The target is a Fur family transcriptional regulator from Paenibacillus.

Target sequence: MNTADSIGKIKRLLAEQGYKLTPQREVTLQVLMDHKEDHLSAEEVYMLVKNRFPDIGLATVYRTLELLVELKVIVKVIFKDGVAHYDWRSEDNNHLSHRLVCSRCGHLHKISEDWLLEMEEKLYQEYGFRVLDHRLDFIGQYLVCQRGGHCQRECKEVS

Starting binder sequence: RESRRERRELARRAVREALDALDENDGFLTDEEFAERLDEVAERHGLDSRSVRRYFRLFFRWLEREQ

Co-folded model of the target and the binder:
């Protein structure tokens, strides 16, 4: 899915809820897309957006992030330090991807396979419970990070 | 008498109200314009504007944690 297709879809999602894709909202999306493999905090997003929109306010960026979470375009991930980070939500015809979150460096790795499909079927058959969505994040450390090695995320950029 | 926790909760709600109002202006205000909006909301709730502004600067961590 290219950038133009993603923006067009998001514009339609916003319009369905009565919102416009304003220039500042579009720049915020572009920052998120440019950093798709990073999971930025709201303050990090704000600083990057401010480079393109010097007059933009922090509250404006935060409200845009809230709207994108409500539209299921992005997901809010809370690290153990209590700071929220934002990451792209997987395709909407699947449940949220499972995530590995390194507690040392903060690297987030998405697992493409949905390991809970068999469990959902069992819940349906045994309890009559239809799972509508799930989220499974694993908090841990890569062996490389435990031994002081270099992980996929550039750890020095996180500090 | 309001405790520190009660005062913080009132400031949090004031910030929330000001954030929700952003939707009316297509979601764009400068930091100075939003601060003015916060002052107006704080005054309506009988809160000290400087305290509410200070809470807003810190609220990203607290507001997101309490979700």
């Amino acid at each position: 899915m290219n950038t133009a297709d993603s923006i067009g879809k998001i514009k339609r999602l916003l319009a369905e809820q009565g919102y416009k894709l304003t220039p500042q909202r579009e720049v915020t999306l572009q920052v998120l897309m440019d950093h798709k493999e990073d999971h930025l905090s709201a303050e990090e997003v704000y600083m990057l957006v401010k480079n393109r929109f010097p007059d933009i306010g922090l509250a404006t960026v935060y409200r845009t992030l809230e709207l994108l979470v409500e539209l299921k375009v992005i997901v809010k991930v809370i690290f153990k330090d209590g700071v929220a980070h934002y990451d792209w939500r997987s395709e909407d015809n699947n449940h949220l991807s499972h995530r590995l979150v390194c507690s040392r460096c903060g690297h987030l790795h998405k697992i493409s396979e949905d390991w809970l499909l068999e469990m959902e079927e069992k819940l349906y058959q045994e309890y009559g419970f239809r799972v509508l969505d799930h989220r499974l994040d694993f908090i841990g450390q890569y062996l490389v990070c435990q031994r002081g090695g270099h992980c996929q995320r550039e750890c020095k950029e996180v500090s | 008498r309001e405790s520190r926790r009660e005062r913080r909760e009132l400031a949090r709600r004031a910030v929330r109200e000001a954030l929700d109002a952003l939707d009316e202006n297509d979601g764009f205000l400068t930091d100075e314009e939003f601060a003015e909006r916060l002052d107006e909301v704080a005054e309506r709730h009988g809160l000290d504007s400087r305290s509410v502004r200070r809470y807003f600067r810190l609220f990203f961590r607290w507001l997101e944690r309490e979700q």

Every structure and binding outcome here is a computed prediction, not a measurement.

## Variant 1: Leu19 and Phe28

Q: The starting binder is our parent, the design to beat. Its Leu19 rests against target Ala59 and Tyr62, and its Phe28 against target Gln24 and Ile56. If you tried Leu19→Thr/Phe28→Lys, what would you anticipate for binding?

A: A large predicted decline, with no reliable placement on the target. Both substitutions exchange a hydrophobic side chain for a polar one, which probably weakens packing, though we cannot divide the blame.

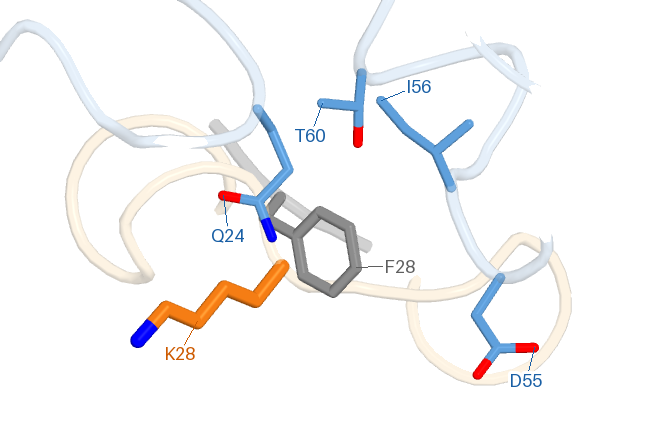
Phe28→Lys near target Gln24, Asp55, Ile56 and Thr60, with the old side chain gray, the new one orange and target residues blue. Throughout, dashed lines are the polar contacts of just the one model drawn; the text follows the consensus of the predictions, so the two can differ.

## Variant 2: Phe34 and Phe60

Q: Binder Phe34 touches target Ala59, while binder Phe60 lies against target Leu58 and Tyr62. Does Phe34→Leu/Phe60→Leu favour binding or disfavour it?

A: It disfavours predicted binding. Binder Leu34 only grazes target Ala59, and binder Leu60 keeps target Tyr62 but loses Leu58. New contacts appear elsewhere, but binder Asp31 loses its hydrogen bond to target Tyr46. Looser packing around target Leu58 and Ala59 may be the cost.

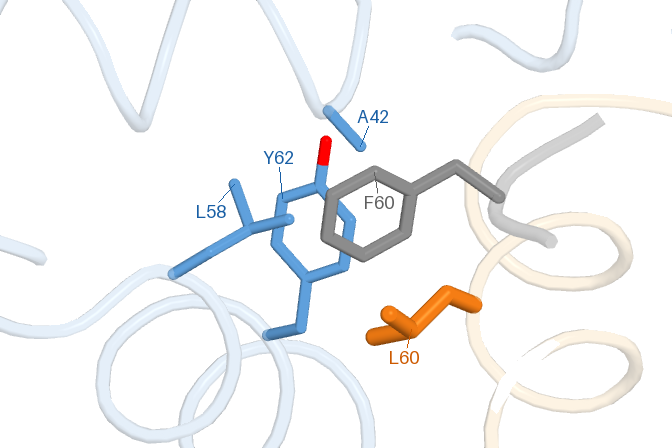
Phe60→Leu near target Ala42, Leu58 and Tyr62.

## Variant 3: Leu22, Phe60 and Arg61

Q: Binder Leu22 sits against target Ala59 and Arg63, binder Phe60 covers target Leu58 and Tyr62, and binder Arg61 brushes target Val83. Would Leu22→Tyr/Phe60→Gly/Arg61→Glu be a gain or a loss?

A: A large predicted loss, leaving the binding mode uncertain. Tyrosine may crowd its site, glycine removes a packing side chain and can loosen a helix, and glutamate reverses a charge. Any of these could contribute.

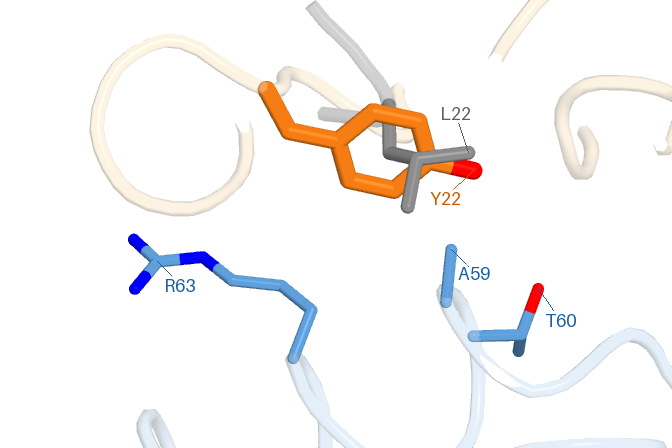
Leu22→Tyr near target Ala59, Thr60 and Arg63.

## Variant 4: Leu29 and Phe60

Q: The backbone of binder Leu29 hydrogen-bonds to target Gly57 and Thr60, and binder Phe60 meets target Leu58 and Tyr62. What would you expect from Leu29→His/Phe60→Tyr?

A: Essentially no predicted change, so the parent stays. Binder His29 keeps the same hydrogen bonds, presumably because they need only its main chain. Binder Tyr60 retains target Tyr62 but loses Leu58, while binder Asp23 gains a salt bridge to target Arg25.

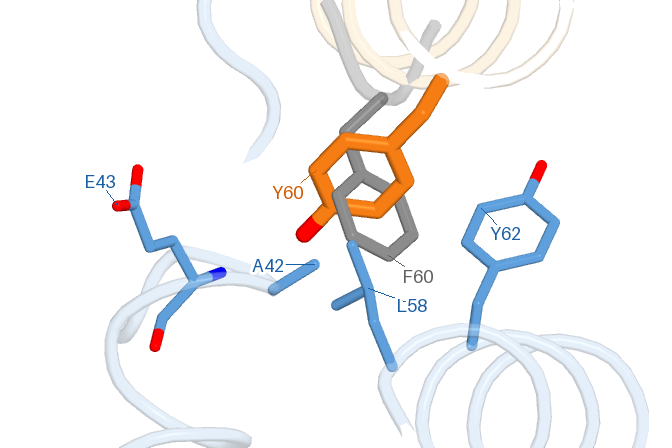
Phe60→Tyr near target Ala42, Glu43, Leu58 and Tyr62.

## Variant 5: Asp31 and Leu63

Q: Binder Asp31 nestles against target Gly57, hydrogen-bonding to target Tyr46 and the backbone of target Leu58. Binder Leu63 touches target Tyr62. Does Asp31→Arg/Leu63→Met favour binding or disfavour it?

A: It strongly disfavours predicted binding, and no dependable complex emerges. Methionine is a fairly mild replacement, so suspicion falls on arginine, which is long, positive and ill-suited to copying aspartate's short-range hydrogen bonds.

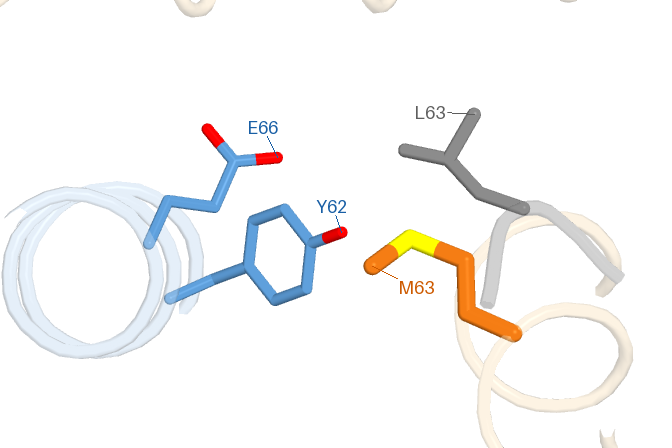
Leu63→Met, laid onto the parent's pose, near target Tyr62 and Glu66.

## Variant 6: Arg16, Leu22 and Asp26

Q: Binder Arg16 pairs with target Glu66, although close to the like-charged target Arg63. Binder Leu22 contacts target Ala59 and Arg63. Binder Asp26 pairs with target Lys20 and also meets target Thr22 and Gln24. Would Arg16→Met/Leu22→His/Asp26→Tyr be a gain or a loss?

A: A large predicted loss, without a trustworthy pose. Neither methionine nor tyrosine can form the old salt bridges, and histidine makes a hydrophobic contact more polar. Together these probably outweigh any relief of charge repulsion.

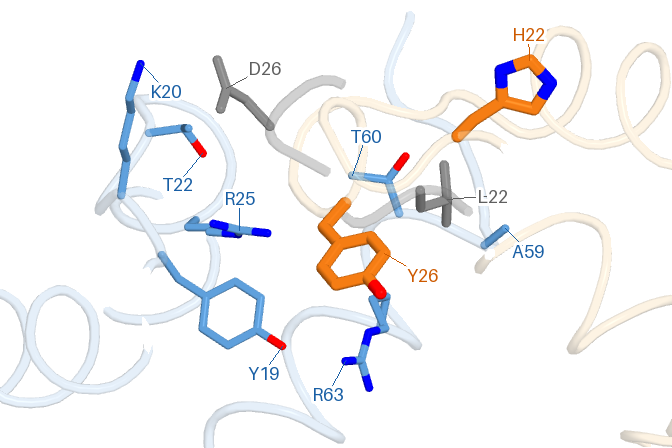
Asp26→Tyr and Leu22→His, laid onto the parent's pose, near target Lys20, Thr22, Ala59 and Arg63.

## Variant 7: Arg16, Leu63 and Gln67

Q: Binder Arg16 forms its salt bridge with target Glu66, binder Leu63 leans on target Tyr62, and binder Gln67 has no lasting partner. If you tried Arg16→His/Leu63→Phe/Gln67→Asn, what would you anticipate?

A: A predicted decline, with the binder's position unresolved. Histidine is shorter than arginine and mostly neutral, so the salt bridge is probably forfeited. The bulkier phenylalanine may also matter.

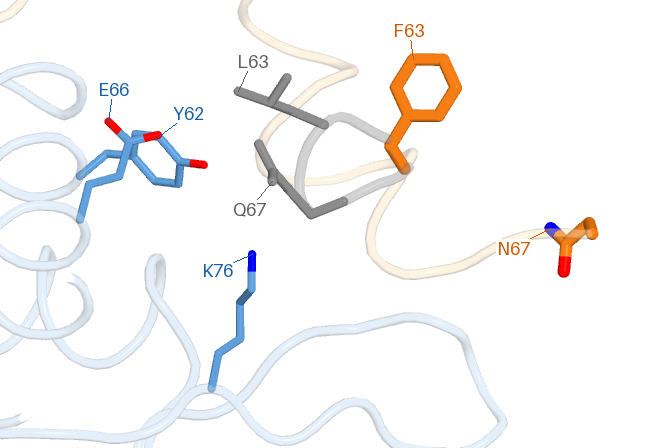
Leu63→Phe and Gln67→Asn, laid onto the parent's pose, near target Tyr62, Glu66 and Lys76.

## Variant 8: Gly27 and Phe28

Q: In the binder's first loop, Gly27 skims target Gln24, Arg25 and Thr60, while Phe28 lies against target Gln24 and Ile56. Does Gly27→Trp/Phe28→Gln favour binding or disfavour it?

A: Neither, the prediction suggests, and the parent stays. Binder Gln28 makes only a glancing contact with target Gln24, but binder Trp27 spreads over target Thr22, Pro23 and Gln24. The new ring may compensate for the lost one. Salt bridges also shift, with binder Asp23 losing target Arg63 and binder Glu24 gaining target Arg25.

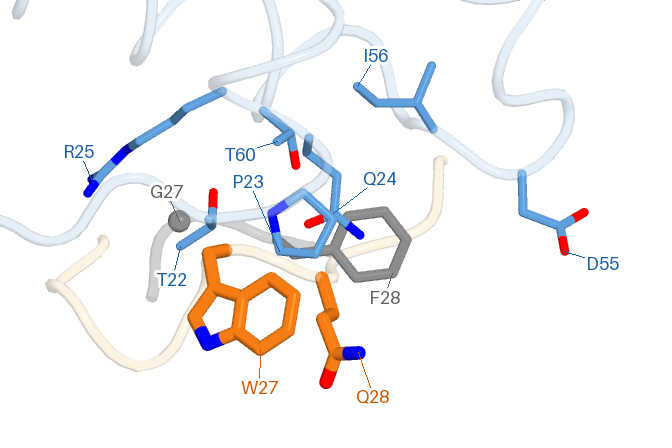
Gly27→Trp and Phe28→Gln near target Thr22, Pro23, Gln24 and Ile56.

## Variant 9: Leu19 and Glu64

Q: Binder Leu19 fits against target Ala59 and Tyr62, while binder Glu64 lightly touches target Ala42, Tyr62 and Ala84. Would Leu19→Tyr/Glu64→Met be a gain or a loss?

A: A predicted loss, with no convincing docked arrangement. A rigid ring may fit poorly where leucine sits, though removing the glutamate's charge could also contribute.

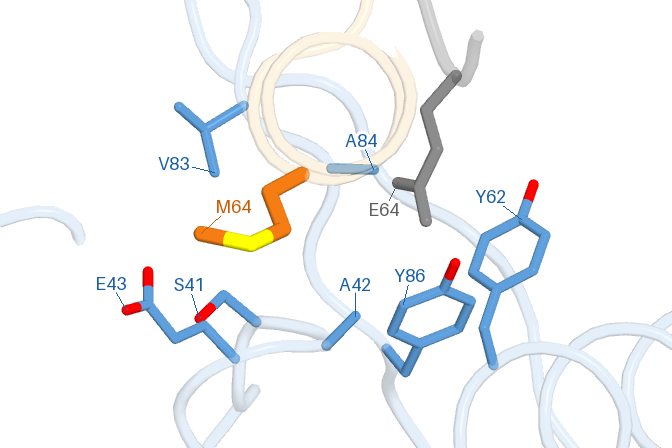
Glu64→Met, laid onto the parent's pose, near target Ala42, Tyr62 and Ala84.

## Variant 10: Leu19 and Asp31

Q: Binder Leu19 contacts target Ala59 and Tyr62, and binder Asp31 hydrogen-bonds to target Tyr46 and the Leu58 backbone. What would you expect from Leu19→Gln/Asp31→Glu?

A: A large predicted decline, and the binder finds no reliable seat. Glutamate preserves the charge, but its extra carbon may misplace the hydrogen-bonding group. Glutamine meanwhile brings a polar amide to a hydrophobic contact, so either could be responsible.

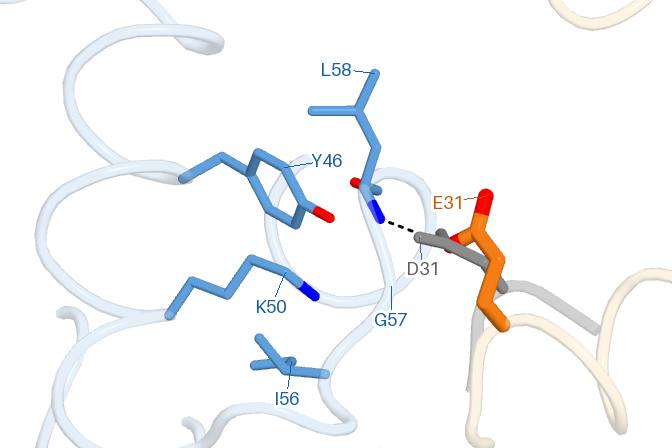
Asp31→Glu near target Tyr46, Gly57 and Leu58.

## Variant 11: Asp23, Phe34 and Arg61

Q: Binder Asp23 touches target Tyr19 and pairs with target Arg63. Binder Phe34 rests on target Ala59, and binder Arg61 grazes target Val83. Does Asp23→Trp/Phe34→Tyr/Arg61→Tyr favour binding or disfavour it?

A: It strongly disfavours predicted binding, leaving the pose in doubt. Tryptophan cannot replace the salt bridge, and the added hydroxyl at binder position 34 may lack room or a partner. No substitution is isolated here.

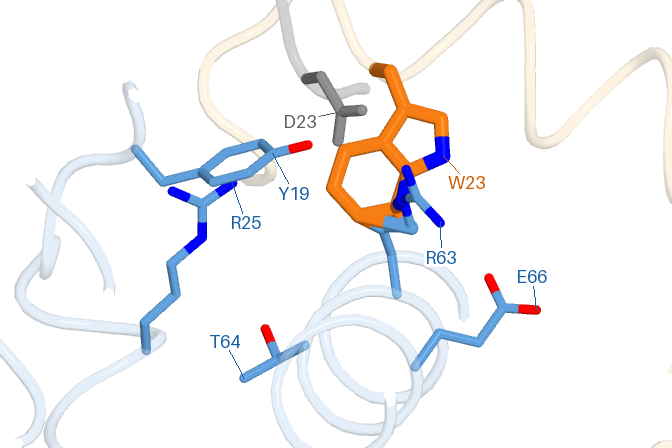
Asp23→Trp near target Tyr19, Arg25 and Arg63.

## Variant 12: Thr30 and Asp31

Q: Binder Thr30 touches target Asp55, and binder Asp31 tucks in by target Tyr46, Gly57 and Leu58. Would Thr30→Tyr/Asp31→Tyr be a gain or a loss?

A: A large predicted loss, with no credible complex. Neighbouring rings probably take too much room where the binder closely approaches the target's backbone.

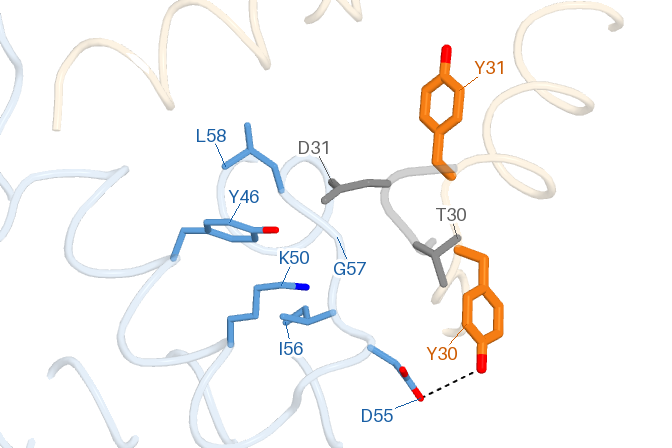
Asp31→Tyr and Thr30→Tyr near target Tyr46, Asp55, Gly57 and Leu58.

## Variant 13: Val15, Asp31 and Phe60

Q: Binder Val15 has no stable target contact, binder Asp31 hydrogen-bonds to target Tyr46 and the Leu58 backbone, and binder Phe60 meets target Leu58 and Tyr62. If you tried Val15→Leu/Asp31→Asn/Phe60→Val, what would you anticipate?

A: A predicted improvement, and this variant becomes the parent. Binder Asn31 keeps aspartate's contacts, plausibly because it has the same reach, and shows that they need no negative charge. Binder Val60 holds target Leu58 while releasing Tyr62, and binder Phe28 gains target Thr60. Binder Leu15 still has no target partner. The contacts do not reveal which substitution brings the benefit.

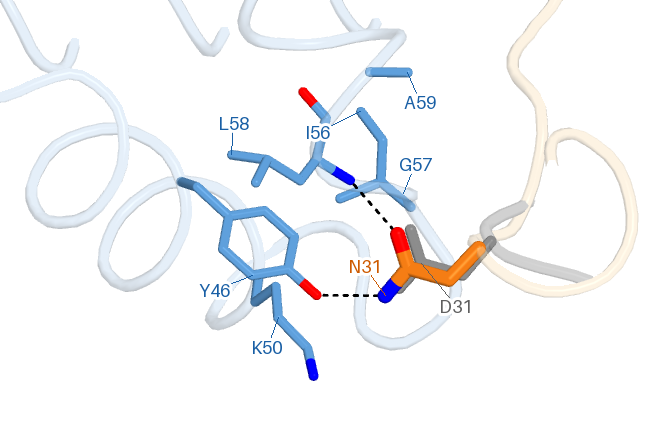
Asp31→Asn near target Tyr46, Gly57 and Leu58.

## Variant 14: Phe28 and Trp62

Q: Binder Phe28 now lies among target Phe53, Asp55, Ile56 and Thr60, while binder Trp62 has no consistent partner. Does Phe28→Tyr/Trp62→Tyr favour binding or disfavour it?

A: It favours predicted binding, and both substitutions carry forward. Binder Tyr28 contacts target Gln24 and Ile56 and hydrogen-bonds to the latter's backbone. Binder Tyr62 settles against target Gly82 and Val83, while binder Arg61 gains a main-chain hydrogen bond with target Ala84. Binder Leu63 leaves target Tyr62. The benefit could come from the added hydroxyl, the closer hold on the target's strand, or both.

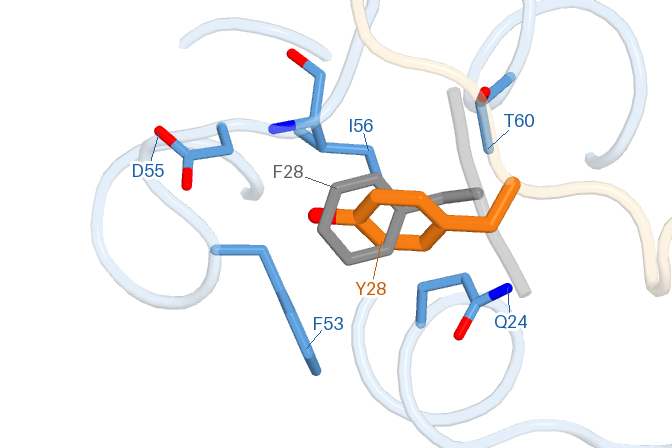
Phe28→Tyr near target Gln24, Phe53, Asp55, Ile56 and Thr60.

## Variant 15: Leu22 and Phe56

Q: Binder Leu22 contacts target Ala59 and Arg63, and binder Phe56 covers target Leu58 and Ala59. Would Leu22→Val/Phe56→Leu be a gain or a loss?

A: A large predicted loss. Binder Val22 touches target Thr60 and Arg63 but no longer Ala59, and binder Leu56 loses steady contact altogether. Binder Arg61 also lets go of target Val83 and Ala84. Shrinking both side chains probably leaves the hydrophobic centre underfilled.

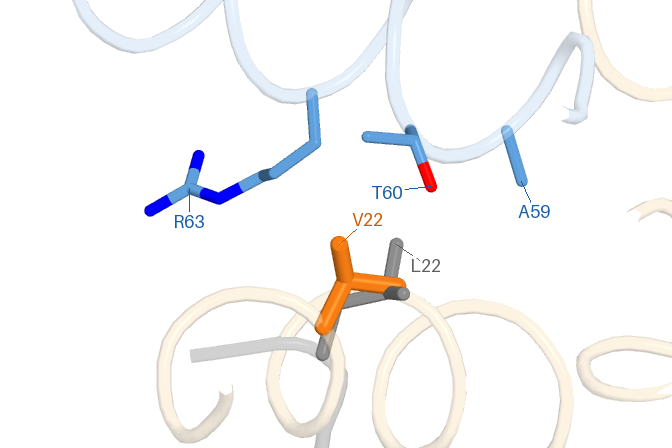
Leu22→Val near target Ala59, Thr60 and Arg63.

## Variant 16: Asp23, Thr30 and Arg57

Q: Binder Asp23 meets target Tyr19 and pairs with target Arg63, binder Thr30 touches target Asp55, and binder Arg57 brushes target Leu58. What would you expect from Asp23→Ser/Thr30→Ile/Arg57→Leu?

A: A large predicted decline, with no settled binding mode. Serine gives up the salt bridge, and isoleucine puts a nonpolar group beside an acidic residue. Both are plausible costs, and the leucine's part is unknown.

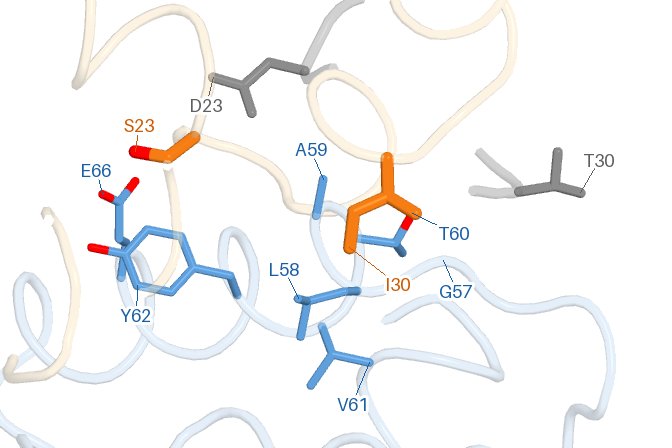
Asp23→Ser and Thr30→Ile, laid onto the parent's pose, with target Gly57, Leu58, Ala59, Thr60 and Tyr62 drawn.

## Variant 17: Phe59 and Tyr62

Q: Binder Phe59 lies against target Tyr62, while the binder's own Tyr62 rests on target Gly82 and Val83. Does Phe59→Asn/Tyr62→His favour binding or disfavour it?

A: It disfavours predicted binding. Binder Asn59 hydrogen-bonds to target Tyr62, and binder His62 moves to target Lys76, Ile78 and Ala84, hydrogen-bonding to the lysine. Binder Arg61 loses target Val83. The new hydrogen bonds, which must compete with water, apparently do not repay the lost aromatic packing.

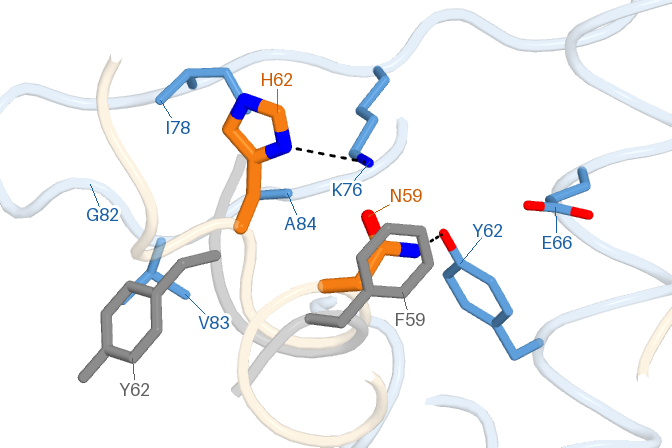
Tyr62→His and Phe59→Asn near target Tyr62, Lys76, Ile78, Val83 and Ala84.

## Variant 18: Ala11 and Leu63

Q: Binder Ala11 makes no lasting target contact, and binder Leu63 now touches target Lys76 and Ile78. Would Ala11→Leu/Leu63→Pro be a gain or a loss?

A: A predicted gain, giving us a new parent. Binder Pro63 sits against target Lys76 and Ala84, and binder Tyr28 adds contacts with target Asp55 and Thr60. Proline restricts the backbone and may steady the tail beside the target's strands. Binder Leu11 has no target partner but could help the binder's own fold, so the credit is unassigned.

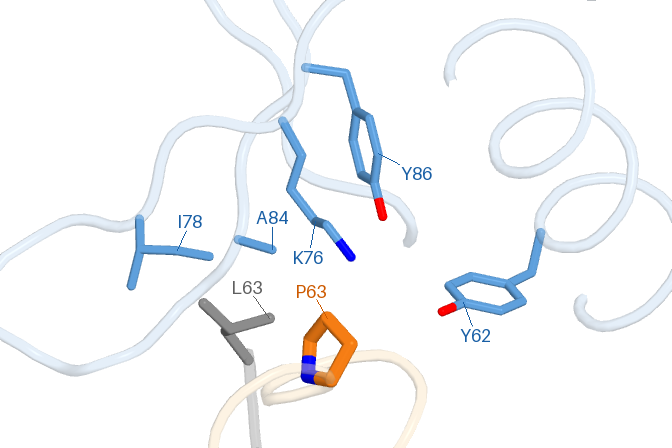
Leu63→Pro near target Lys76, Ile78 and Ala84.

## Variant 19: Tyr28, Thr30 and Asn31

Q: Binder Tyr28 spans target Gln24, Phe53, Asp55, Ile56 and Thr60. Binder Thr30 touches target Asp55, and binder Asn31 hydrogen-bonds to target Tyr46 and the Leu58 backbone. If you tried Tyr28→Gln/Thr30→His/Asn31→Trp, what would you anticipate?

A: A large predicted decline. Binder His30 keeps target Asp55, but binder Gln28 reaches only target Thr22, and binder Trp31 has no steady contact. Binder Leu29 also loses its main-chain bond to target Gly57. Tryptophan is probably too large for its site, and this time no ring at binder position 27 offsets the one lost at 28.

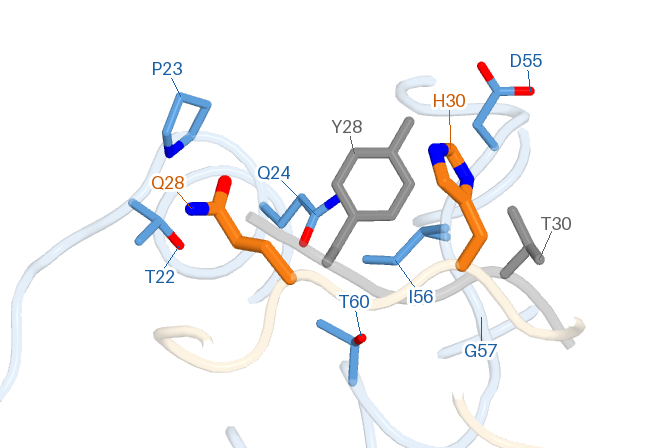
Tyr28→Gln and Thr30→His near target Thr22, Gln24, Asp55 and Ile56.

## What the predictions favour

The best design is variant 18, which carries Ala11→Leu/Val15→Leu/Phe28→Tyr/Asp31→Asn/Phe60→Val/Trp62→Tyr/Leu63→Pro. It is predicted to bind far better than the starting binder, with a confidently modelled interface.

Final binder sequence: RESRRERRELLRRALREALDALDENDGYLTNEEFAERLDEVAERHGLDSRSVRRYFRLFVRYPEREQ

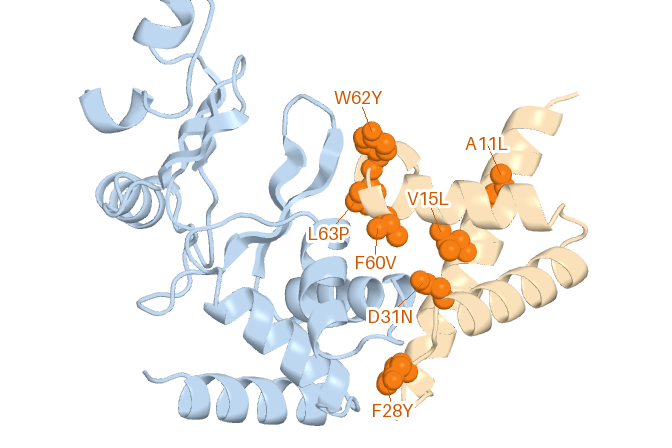
The whole final complex, with the target pale blue, the binder pale orange and the side chains that differ from the start as orange spheres.

Since every variant combines substitutions, preferences at single positions are inferences. The predictions favour hydrophobic cover for target Leu58, Ala59 and Tyr62, supplied by binder Leu19, Leu22, Phe34, Phe56, Phe59 and Val60. Position 60 can do without a ring, whereas every variant altering one of the others fares worse.

Beside target Tyr46 and Gly57, they favour a short hydrogen-bonding side chain at binder position 31, asparagine or aspartate. Binder position 29 contributes through its backbone and tolerates histidine, and position 30 retains its small threonine. An aromatic ring suits this loop, with binder Tyr28 lying against target Gln24 and Ile56.

Around this centre, the favoured design keeps salt bridges from binder Arg16, Asp23 and Asp26 to target Glu66, Arg63 and Lys20, respectively. At the other end, binder Arg61 and Glu64 pair with target Glu43 and Lys76, while binder Tyr62 and Pro63 lie along the target's strands.

The predictions argue against longer side chains at binder position 31, rings at 19 or 22, stripping away the flanking salt bridges, and trading central hydrophobic packing for polar contacts.